# A minibinder on the surface of RsfS

The binder covers a surface of the ribosomal silencing factor RsfS made up of beta strands, the loops around them and a short helical stretch. It is a helical minibinder of 90 residues, examined here through a ranked series of mutants. All structures and outcomes are computed, so statements about binding describe predicted interface quality, with no experiment behind them.

Target sequence: MDSRAKALLAARAADEKKAKDVVILDIQHLTPLCDYFVIASGNSGIQVRAIAEAVEGRLAEAGFSLDHREGKNDAGWMLLDYGDVVIHIFIEERRAFYDLERLWGDAKRIETGFA

Starting binder sequence: MTLEEGFDRILEVIDRVQRGELSPEDLLRAIREVMRELANERNSPQADVFPYLGALAQSAIPAPEEALSWVGYMEKYVRKAKAILEAEAR

In silico complex, binder last:
């Protein structure tokens, strides 16, 4: 199973649902915990939930099983864990506060192909 | 402190939070203490996991009705990290 393709599919689903600033971080050589983070922003808690649902639906259509989900009652940060790929969807305030991109600043960014 | 000792301390606190003996705030405090004791560790990529655990614990504090779900996820994450570390040591 190709974890890079899973990350790209998740990023594409988020972008199609109008997520902002969609990035993929290749962290597989920085930590043993997973291979990729997909990080995206929504304008509101409602949009964050909608983006997460779209990503989950698209990955389910591709046959990928969700391992864990958090944040369904607090839509400021939604986390979808597929084992080798973890998707993080934030409202921008929360994204800036936790700043996972700085924490993993040595990660290689994967081209998404949207532009 | 070793990385394994740091993980073990976090797992112990997680267990006590799950038993209702400690709070998610106590867990965040424990994570920050481990981070301080591991400061200046060089070329230890597994140490980067602790700031991420801090972010997860911080998310648990403002949502007490969901706190145990977040803490349960953290337990799985720490156990996975520890298992990988042990496999690499062999």
């Amino acid at each position: 199973m190709d974890s890079r393709a899973k990350a790209l599919l998740a990023a594409r689903a988020a972008d199609e649902k109008k997520a902002k600033d969609v990035v993929i971080l290749d962290i597989q050589h920085l930590t043993p915990l997973c291979d990729y983070f997909v990080i995206a922003s929504g304008n509101s808690g409602i949009q964050v939930r909608a983006i997460a649902e779209a990503v989950e639906g698209r990955l389910a259509e591709a046959g990928f099983s969700l391992d864990h989900r958090e944040g369904k009652n607090d839509a400021g940060w939604m986390l979808l864990d597929y084992g080798d790929v973890v998707i993080h969807i934030f409202i921008e305030e929360r994204r800036a506060f936790y700043d996972l991109e700085r924490l993993w600043g040595d990660a290689k960014r994967i081209e998404t192909g949207f532009a | 402190m070793t990385l394994e000792e740091g993980f073990d301390r976090i797992l112990e606190v997680i267990d006590r939070v799950q038993r209702g003996e400690l709070s998610p705030e106590d867990l965040l405090r424990a994570i920050r203490e481990v981070m301080r004791e591991l400061a200046n560790e060089r070329n230890s990529p597994q140490a980067d996991v602790f700031p991420y655990l801090g972010a997860l614990a911080q998310s648990a504090i403002p949502a007490p009705e969901e706190a145990l779900s977040w803490v349960g996820y953290m337990e799985k994450y720490v156990r996975k990290a520890k298992a990988i570390l042990e496999a690499e040591a062999r």

Each mutant is built from the current lead and compared with it, beginning with the starting design. Substitutions are always in the binder, and they carry forward only when their mutant becomes the lead.

## Along binder helices 3 and 4

Will tryptophan 70 to asparagine, tyrosine 73 to histidine and alanine 81 to threonine let the binder engage the target more strongly? No, it is predicted to engage less strongly. All three make helix 4 more polar, but neither this mutant nor the start can be placed reliably on the target, so contacts offer no explanation.

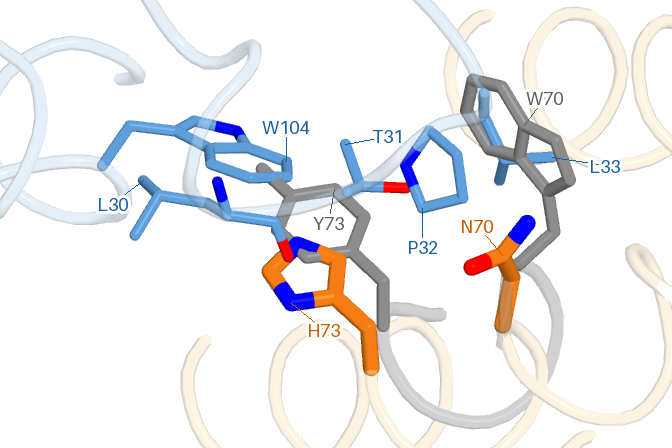
Tyrosine 73 to histidine and tryptophan 70 to asparagine near target Leu33 and Trp104, with the old binder laid onto the new pose, old side chains gray, new ones orange and target residues blue. These views use one predicted model apiece and draw its polar contacts as dashes; only those that persist from model to model count as bonds in the text.

Which direction does affinity move with serine 59 to lysine and tyrosine 73 to leucine? Downward, in the prediction. Helix 3 gains a positive charge and helix 4 loses an aromatic ring, but the pose remains too uncertain to say which matters.

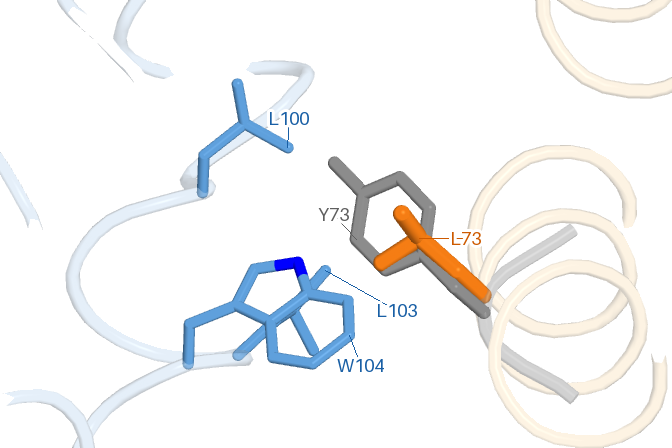
Tyrosine 73 to leucine near target Leu100, Leu103 and Trp104, with the old binder superimposed on the new pose.

Is tyrosine 52 to valine with lysine 80 to leucine a neutral change? No, it is modelled as detrimental. It removes a ring from helix 3 and a charge from helix 4, again without dependable contacts to interpret.

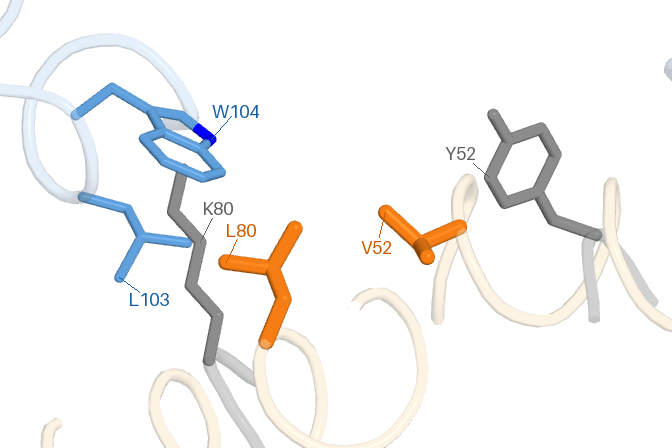
Tyrosine 52 to valine and lysine 80 to leucine near target Leu103 and Trp104, overlaid in the new pose.

Do aspartate 48 to phenylalanine, tyrosine 52 to tryptophan and tyrosine 73 to arginine make the binder stick better? No, they worsen predicted binding. With more aromatic bulk on helix 3 and a new charge on helix 4, the binder's placement is still unresolved.

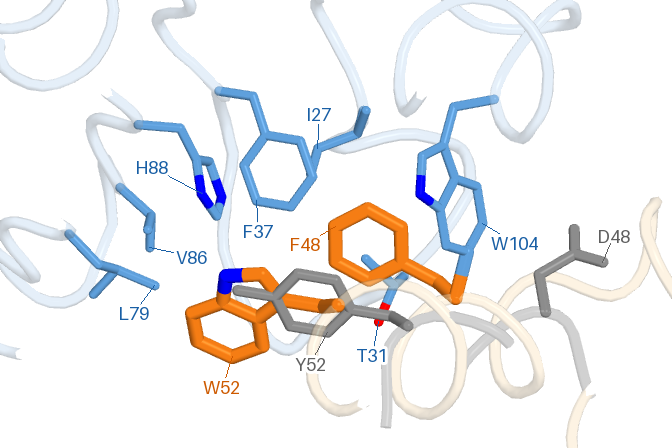
Tyrosine 52 to tryptophan and aspartate 48 to phenylalanine near target Phe37, His88 and Trp104.

Would binding suffer with glutamine 46 to glutamate, proline 51 to valine and glutamine 58 to asparagine? Yes, it is expected to suffer. These helix 3 substitutions give no trustworthy pose to reason from, and the start remains the current lead.

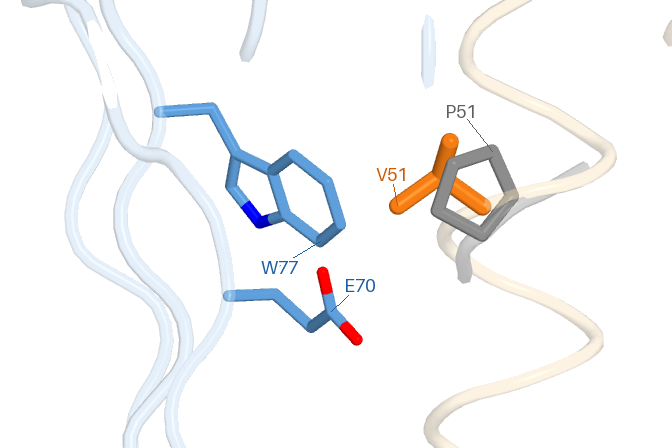
Proline 51 to valine near target Glu70 and Trp77, overlaid in the new pose.

## Helix 3 and the target's loops and helix

Will proline 45 to arginine, serine 59 to histidine, proline 62 to aspartate and tyrosine 77 to leucine strengthen engagement? Yes, predicted engagement is far stronger, and this mutant becomes the current lead.

A well-defined pose now replaces the uncertain one. On binder helix 3, Arg45 lies against target Leu30, Thr31 and Pro32, hydrogen bonding to the Thr31 backbone. Binder His59 rests on target Ala75, Trp77 and Tyr98 and hydrogen bonds to that tyrosine, a fitting role for a polar ring. Binder Asp62 also hydrogen bonds to target Tyr98 and forms a salt bridge with target Arg94. On helix 4, Leu77 only grazes target Leu33 and Asp81. The four substitutions arrive together, so none can claim the gain alone.

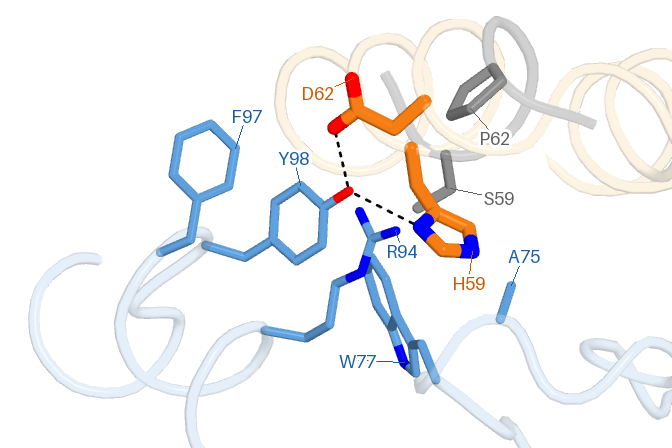
Serine 59 to histidine and proline 62 to aspartate beside target Trp77, Arg94 and Tyr98.

Which way does affinity go with arginine 45 to lysine, glutamine 46 to methionine, proline 51 to leucine and tyrosine 52 to alanine? Computed affinity moves sharply downward. Binder Tyr52 sits among target Leu33, Phe37, His88, Leu100 and Trp104, whereas alanine reaches only the tryptophan. Emptying this largely hydrophobic pocket is a plausible cause. However, binder Lys45 also keeps only target Leu30, Met46 lets go of target Pro32, and Leu51 has less contact with target Leu103 than the proline does.

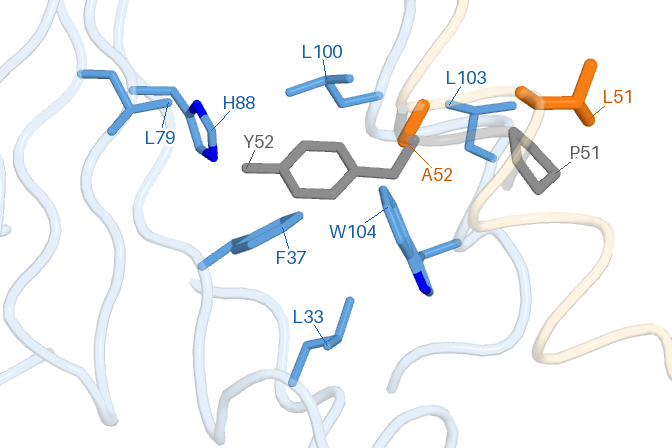
Tyrosine 52 to alanine and proline 51 to leucine among target Leu33, Phe37, Leu103 and Trp104.

Is aspartate 48 to asparagine with alanine 55 to valine neutral for binding? No, it is predicted to be beneficial, and both join the current lead. Binder Asn48 keeps the aspartate's contact with target Trp104 and adds a hydrogen bond to the target's Leu30 backbone; unlike a carboxylate, an amide can donate one. Binder Val55 settles against target Trp77, Tyr98 and Leu100, which alanine scarcely reaches. Nearby, binder Val49 gains contact with target Pro32, and binder Tyr52 with target Leu103. Either substitution, or both, could be responsible.

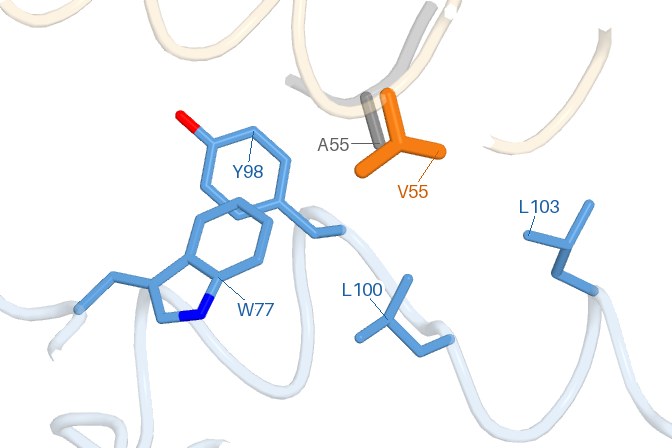
Alanine 55 to valine beside target Trp77, Tyr98 and Leu100.

## Helix 4 on the strands, and the start of helix 3

Do glutamate 66 to serine and tyrosine 73 to phenylalanine help the binder stick? No, modelled binding gets worse. Binder Phe73 still covers target His68, Glu70, Leu79 and Asp81 but lacks the hydroxyl that bonds to Asp81. Binder Glu66 lies on target Gly71 and Asn73 and bonds to the latter's backbone, while serine merely brushes target Asp74. Binder Lys76 also loses its bond to the target's Asp67 backbone. These losses apparently outweigh gains elsewhere, including hydrogen bonds from binder Tyr52 and His59 to target His88 and Asp74, respectively.

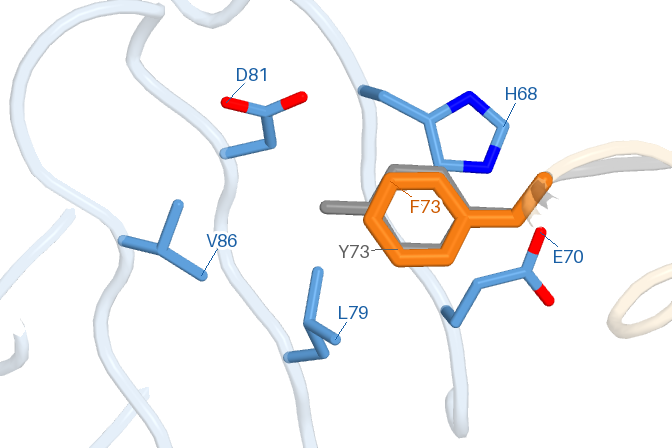
Tyrosine 73 to phenylalanine over target His68, Glu70, Leu79 and Asp81.

Would arginine 45 to leucine, glutamate 66 to asparagine and tryptophan 70 to phenylalanine hurt binding? Yes, predicted binding suffers greatly. Binder Leu45 stays on the target loop but loses its His29 contact and the hydrogen bond to its Gln28 backbone. Binder Asn66 loses the bond to target Asn73. Binder Trp70 spans target Glu70, Trp77 and Leu79, while the smaller phenylalanine meets only the glutamate. The damage may be shared among all three sites.

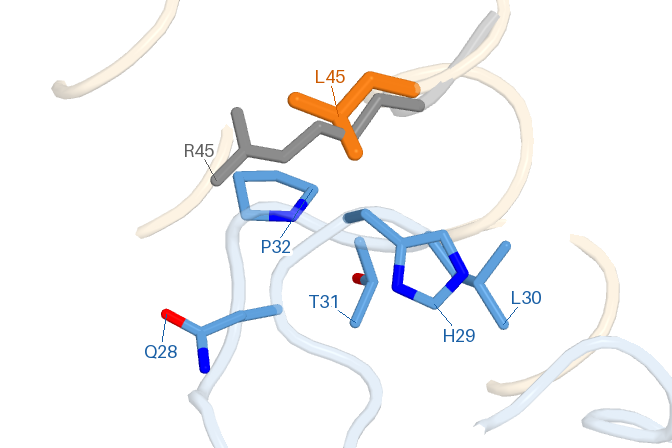
Arginine 45 to leucine along the target loop from Gln28 to Pro32.

Will arginine 45 to methionine, proline 51 to valine and glutamate 66 to lysine give stronger engagement? No, it is computed to be far weaker. The binder adopts a different pose: Met45 leaves the loop for target Arg102 and Leu103, Val51 meets target Phe97 and Tyr98, and Lys66 abandons target Asn73 for a salt bridge with target Asp81. A new salt bridge says little when the rest of the interface has moved.

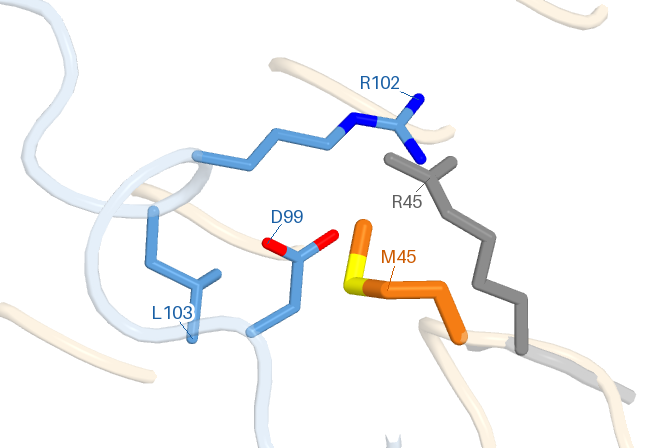
Arginine 45 to methionine near target Asp99, Arg102 and Leu103, overlaid in the new pose.

Where does affinity move with serine 44 to arginine, proline 51 to alanine and alanine 87 to glutamate? Upward, by prediction, and all three enter the current lead. The contacts do not explain why. Binder Arg44 gains only a glancing touch on target Leu30, position 51 skims target Leu103 before and after, and position 87 has no lasting partner on the target. Alanine may support helix 3 better than proline does, but that is an inference from general chemistry.

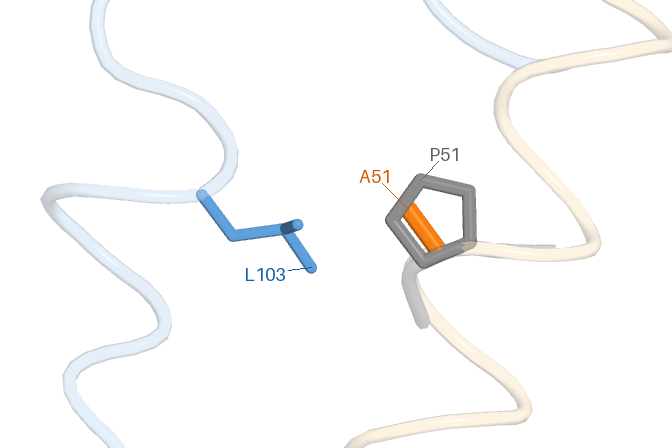
Proline 51 to alanine beside target Leu103.

## The center and rim of the interface

Is arginine 45 to proline with glutamine 46 to leucine a neutral change? Yes, it is predicted to be about neutral, and the current lead stays. Binder Pro45 only skims the loop, giving up arginine's hydrogen bonds to the backbone of target Gln28 and Thr31, while Leu46 rests on target Pro32 as glutamine does. Some contacts elsewhere loosen too. Despite its extensive contacts, Arg45 therefore seems dispensable, at least alongside Leu46.

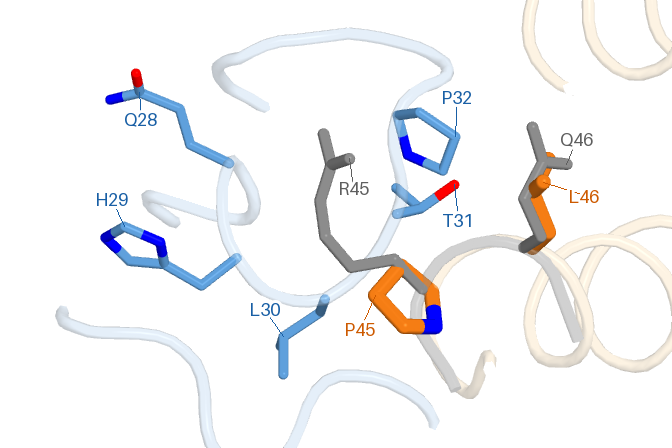
Arginine 45 to proline and glutamine 46 to leucine along target Gln28 to Pro32.

Does the binder stick better with arginine 45 to valine, asparagine 48 to tryptophan and aspartate 62 to isoleucine? No, expected binding is worse. Binder Val45 hardly reaches the loop. Binder Trp48 lies on target Leu103 and Trp104 but loses the bond to the Leu30 backbone, and binder Ile62 trades its hydrogen bond to target Tyr98 for nonpolar contact with Phe97 and Tyr98. Since Arg45 can be lost at little cost, the polar losses at 48 and 62 are reasonable suspects.

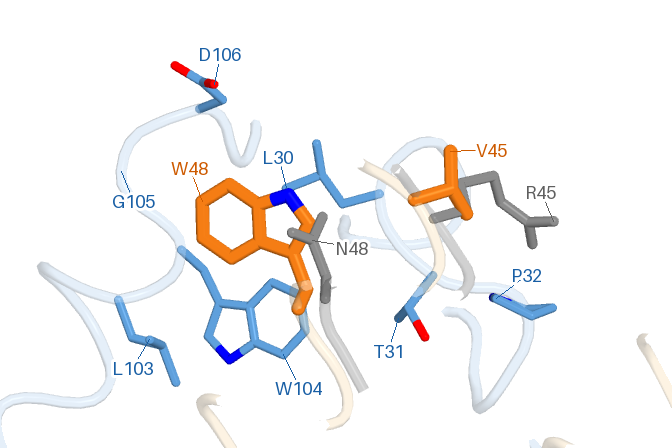
Arginine 45 to valine and asparagine 48 to tryptophan near target Leu30, Leu103 and Trp104.

Would binding suffer from glutamine 46 to methionine, tyrosine 73 to tryptophan and leucine 77 to valine? Yes, in the model it does. Each new side chain keeps its predecessor's neighbors, but binder Trp73, like phenylalanine earlier, makes no hydrogen bond to target Asp81. This again suggests a role for the tyrosine hydroxyl, although binder Glu65, Lys76 and Lys80 also lose contacts.

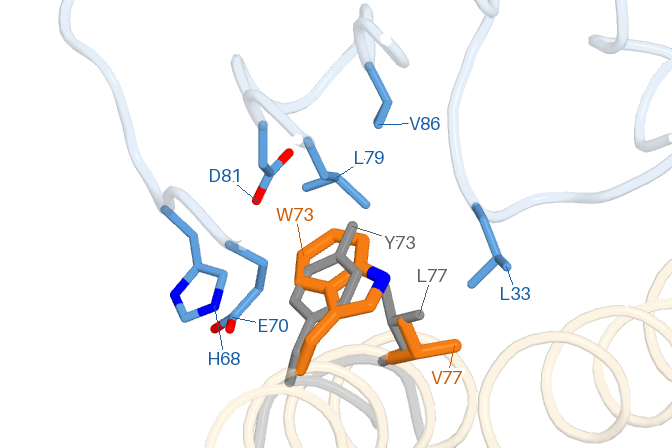
Tyrosine 73 to tryptophan and leucine 77 to valine near target Leu33, His68, Leu79 and Asp81.

Will arginine 44 to isoleucine, tyrosine 52 to valine and tyrosine 73 to histidine tighten engagement? No, predicted engagement is much weaker. The binder can no longer be placed with confidence. In the current lead, Arg44 is peripheral, whereas Tyr52 fills the target's hydrophobic pocket and Tyr73 lies across its strands, so replacing both tyrosines is the likeliest cause.

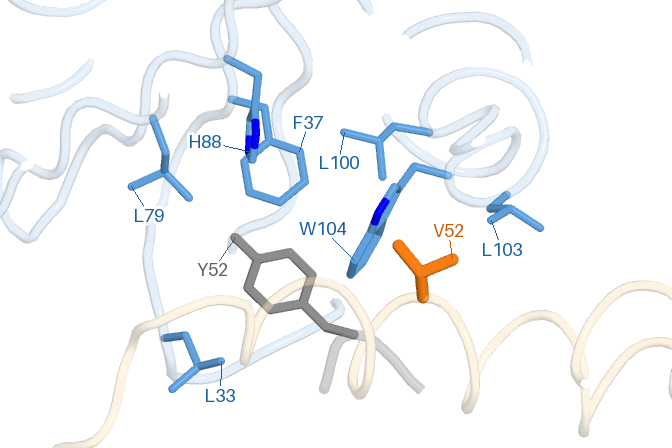
Tyrosine 52 to valine among target Leu33, Phe37, Leu100 and Trp104.

Which direction does affinity take with leucine 56 to isoleucine, lysine 76 to histidine, leucine 77 to tyrosine and lysine 80 to glutamate? Steeply downward, as computed. Binder Ile56 has less contact with target Trp77, His76 swaps a hydrogen bond to the target's Asp67 backbone for one to target His68, and Tyr77 stays on target Leu33. Binder Glu80 loses lysine's bonds to the backbone of target Leu33 and Gly83, probably because a carboxylate cannot donate them. Binder Arg45 also loses its backbone bonds, and a regained salt bridge from binder Asp62 to target Arg94 evidently does not compensate.

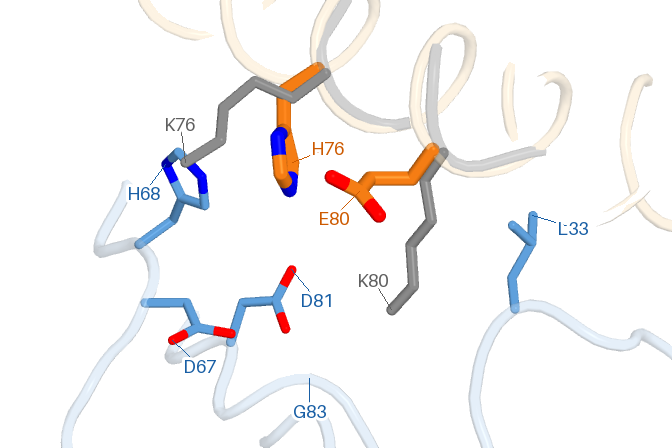
Lysine 76 to histidine and lysine 80 to glutamate near target Leu33, Asp67, His68 and Gly83.

Are proline 24 to valine, arginine 45 to proline, glutamine 46 to leucine and aspartate 62 to phenylalanine neutral together? No, they are predicted to be detrimental. The pair at 45 and 46 is about neutral by itself, which points to the other two. Binder Phe62 leans on target Arg94 but lacks aspartate's hydrogen bond to target Tyr98, and binder Gln58 loses that tyrosine too. Position 24, on helix 2, makes no stable target contact either way, so 62 is the likelier cause, though an effect on the fold remains possible.

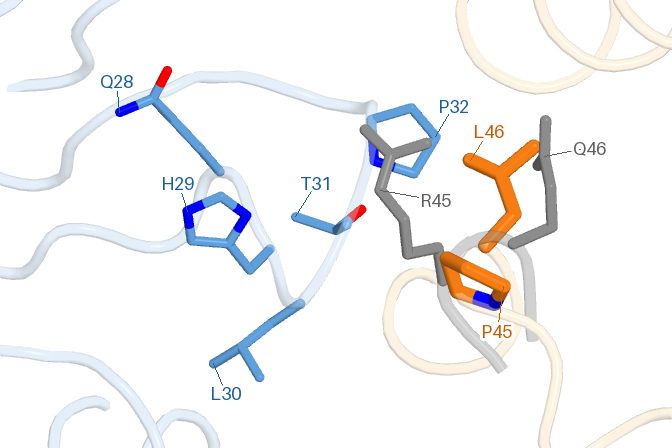
Arginine 45 to proline and glutamine 46 to leucine beside target Leu30, Thr31 and Pro32.

## The whole interface

The best design is the mutant that adds Arg44, Ala51 and Glu87 to the previously retained Arg45, Asn48, Val55, His59, Asp62 and Leu77. It ranks far above the start and has a confidently predicted interface.

Its sequence: MTLEEGFDRILEVIDRVQRGELSPEDLLRAIREVMRELANERNRRQANVFAYLGVLAQHAIDAPEEALSWVGYMEKLVRKAKAILEEEAR

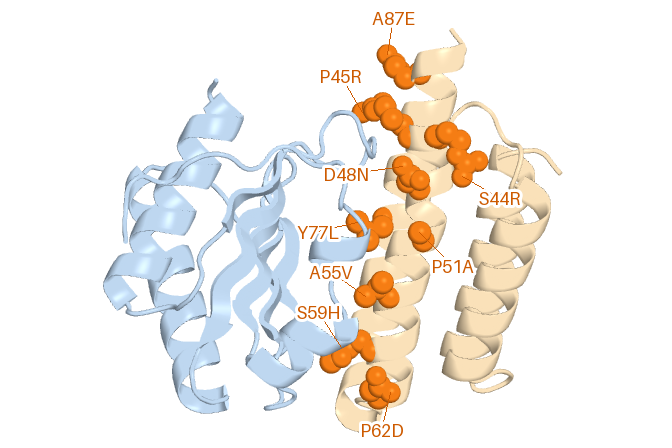
The whole final complex, with the target pale blue, the binder pale orange and side chains that differ from the start as orange spheres.

On binder helix 3, the predictions favor tyrosine at 52 for the pocket of target Leu33, Phe37, Leu100, Leu103 and Trp104, with valine at 55 and leucine at 56 against target Trp77. Around these they favor hydrogen bonding side chains: asparagine at 48 for the target's Leu30 backbone, and histidine at 59 and aspartate at 62 for target Tyr98. Arginine suits position 45 but appears replaceable.

On binder helix 4, they favor tryptophan at 70 across the strands, tyrosine at 73 bonded to target Asp81, glutamate at 66 beside target Asn73, and lysines at 76 and 80 to donate hydrogen bonds to the target backbone.

Because every mutant combines substitutions, these preferences are inferred. Within that limit, the predictions argue against shrinking the aromatic side chains at 52 and 70, losing the hydroxyl at 73, reversing the charge at 66 or 80, and replacing the polar groups at 48 and 62 with hydrophobic bulk.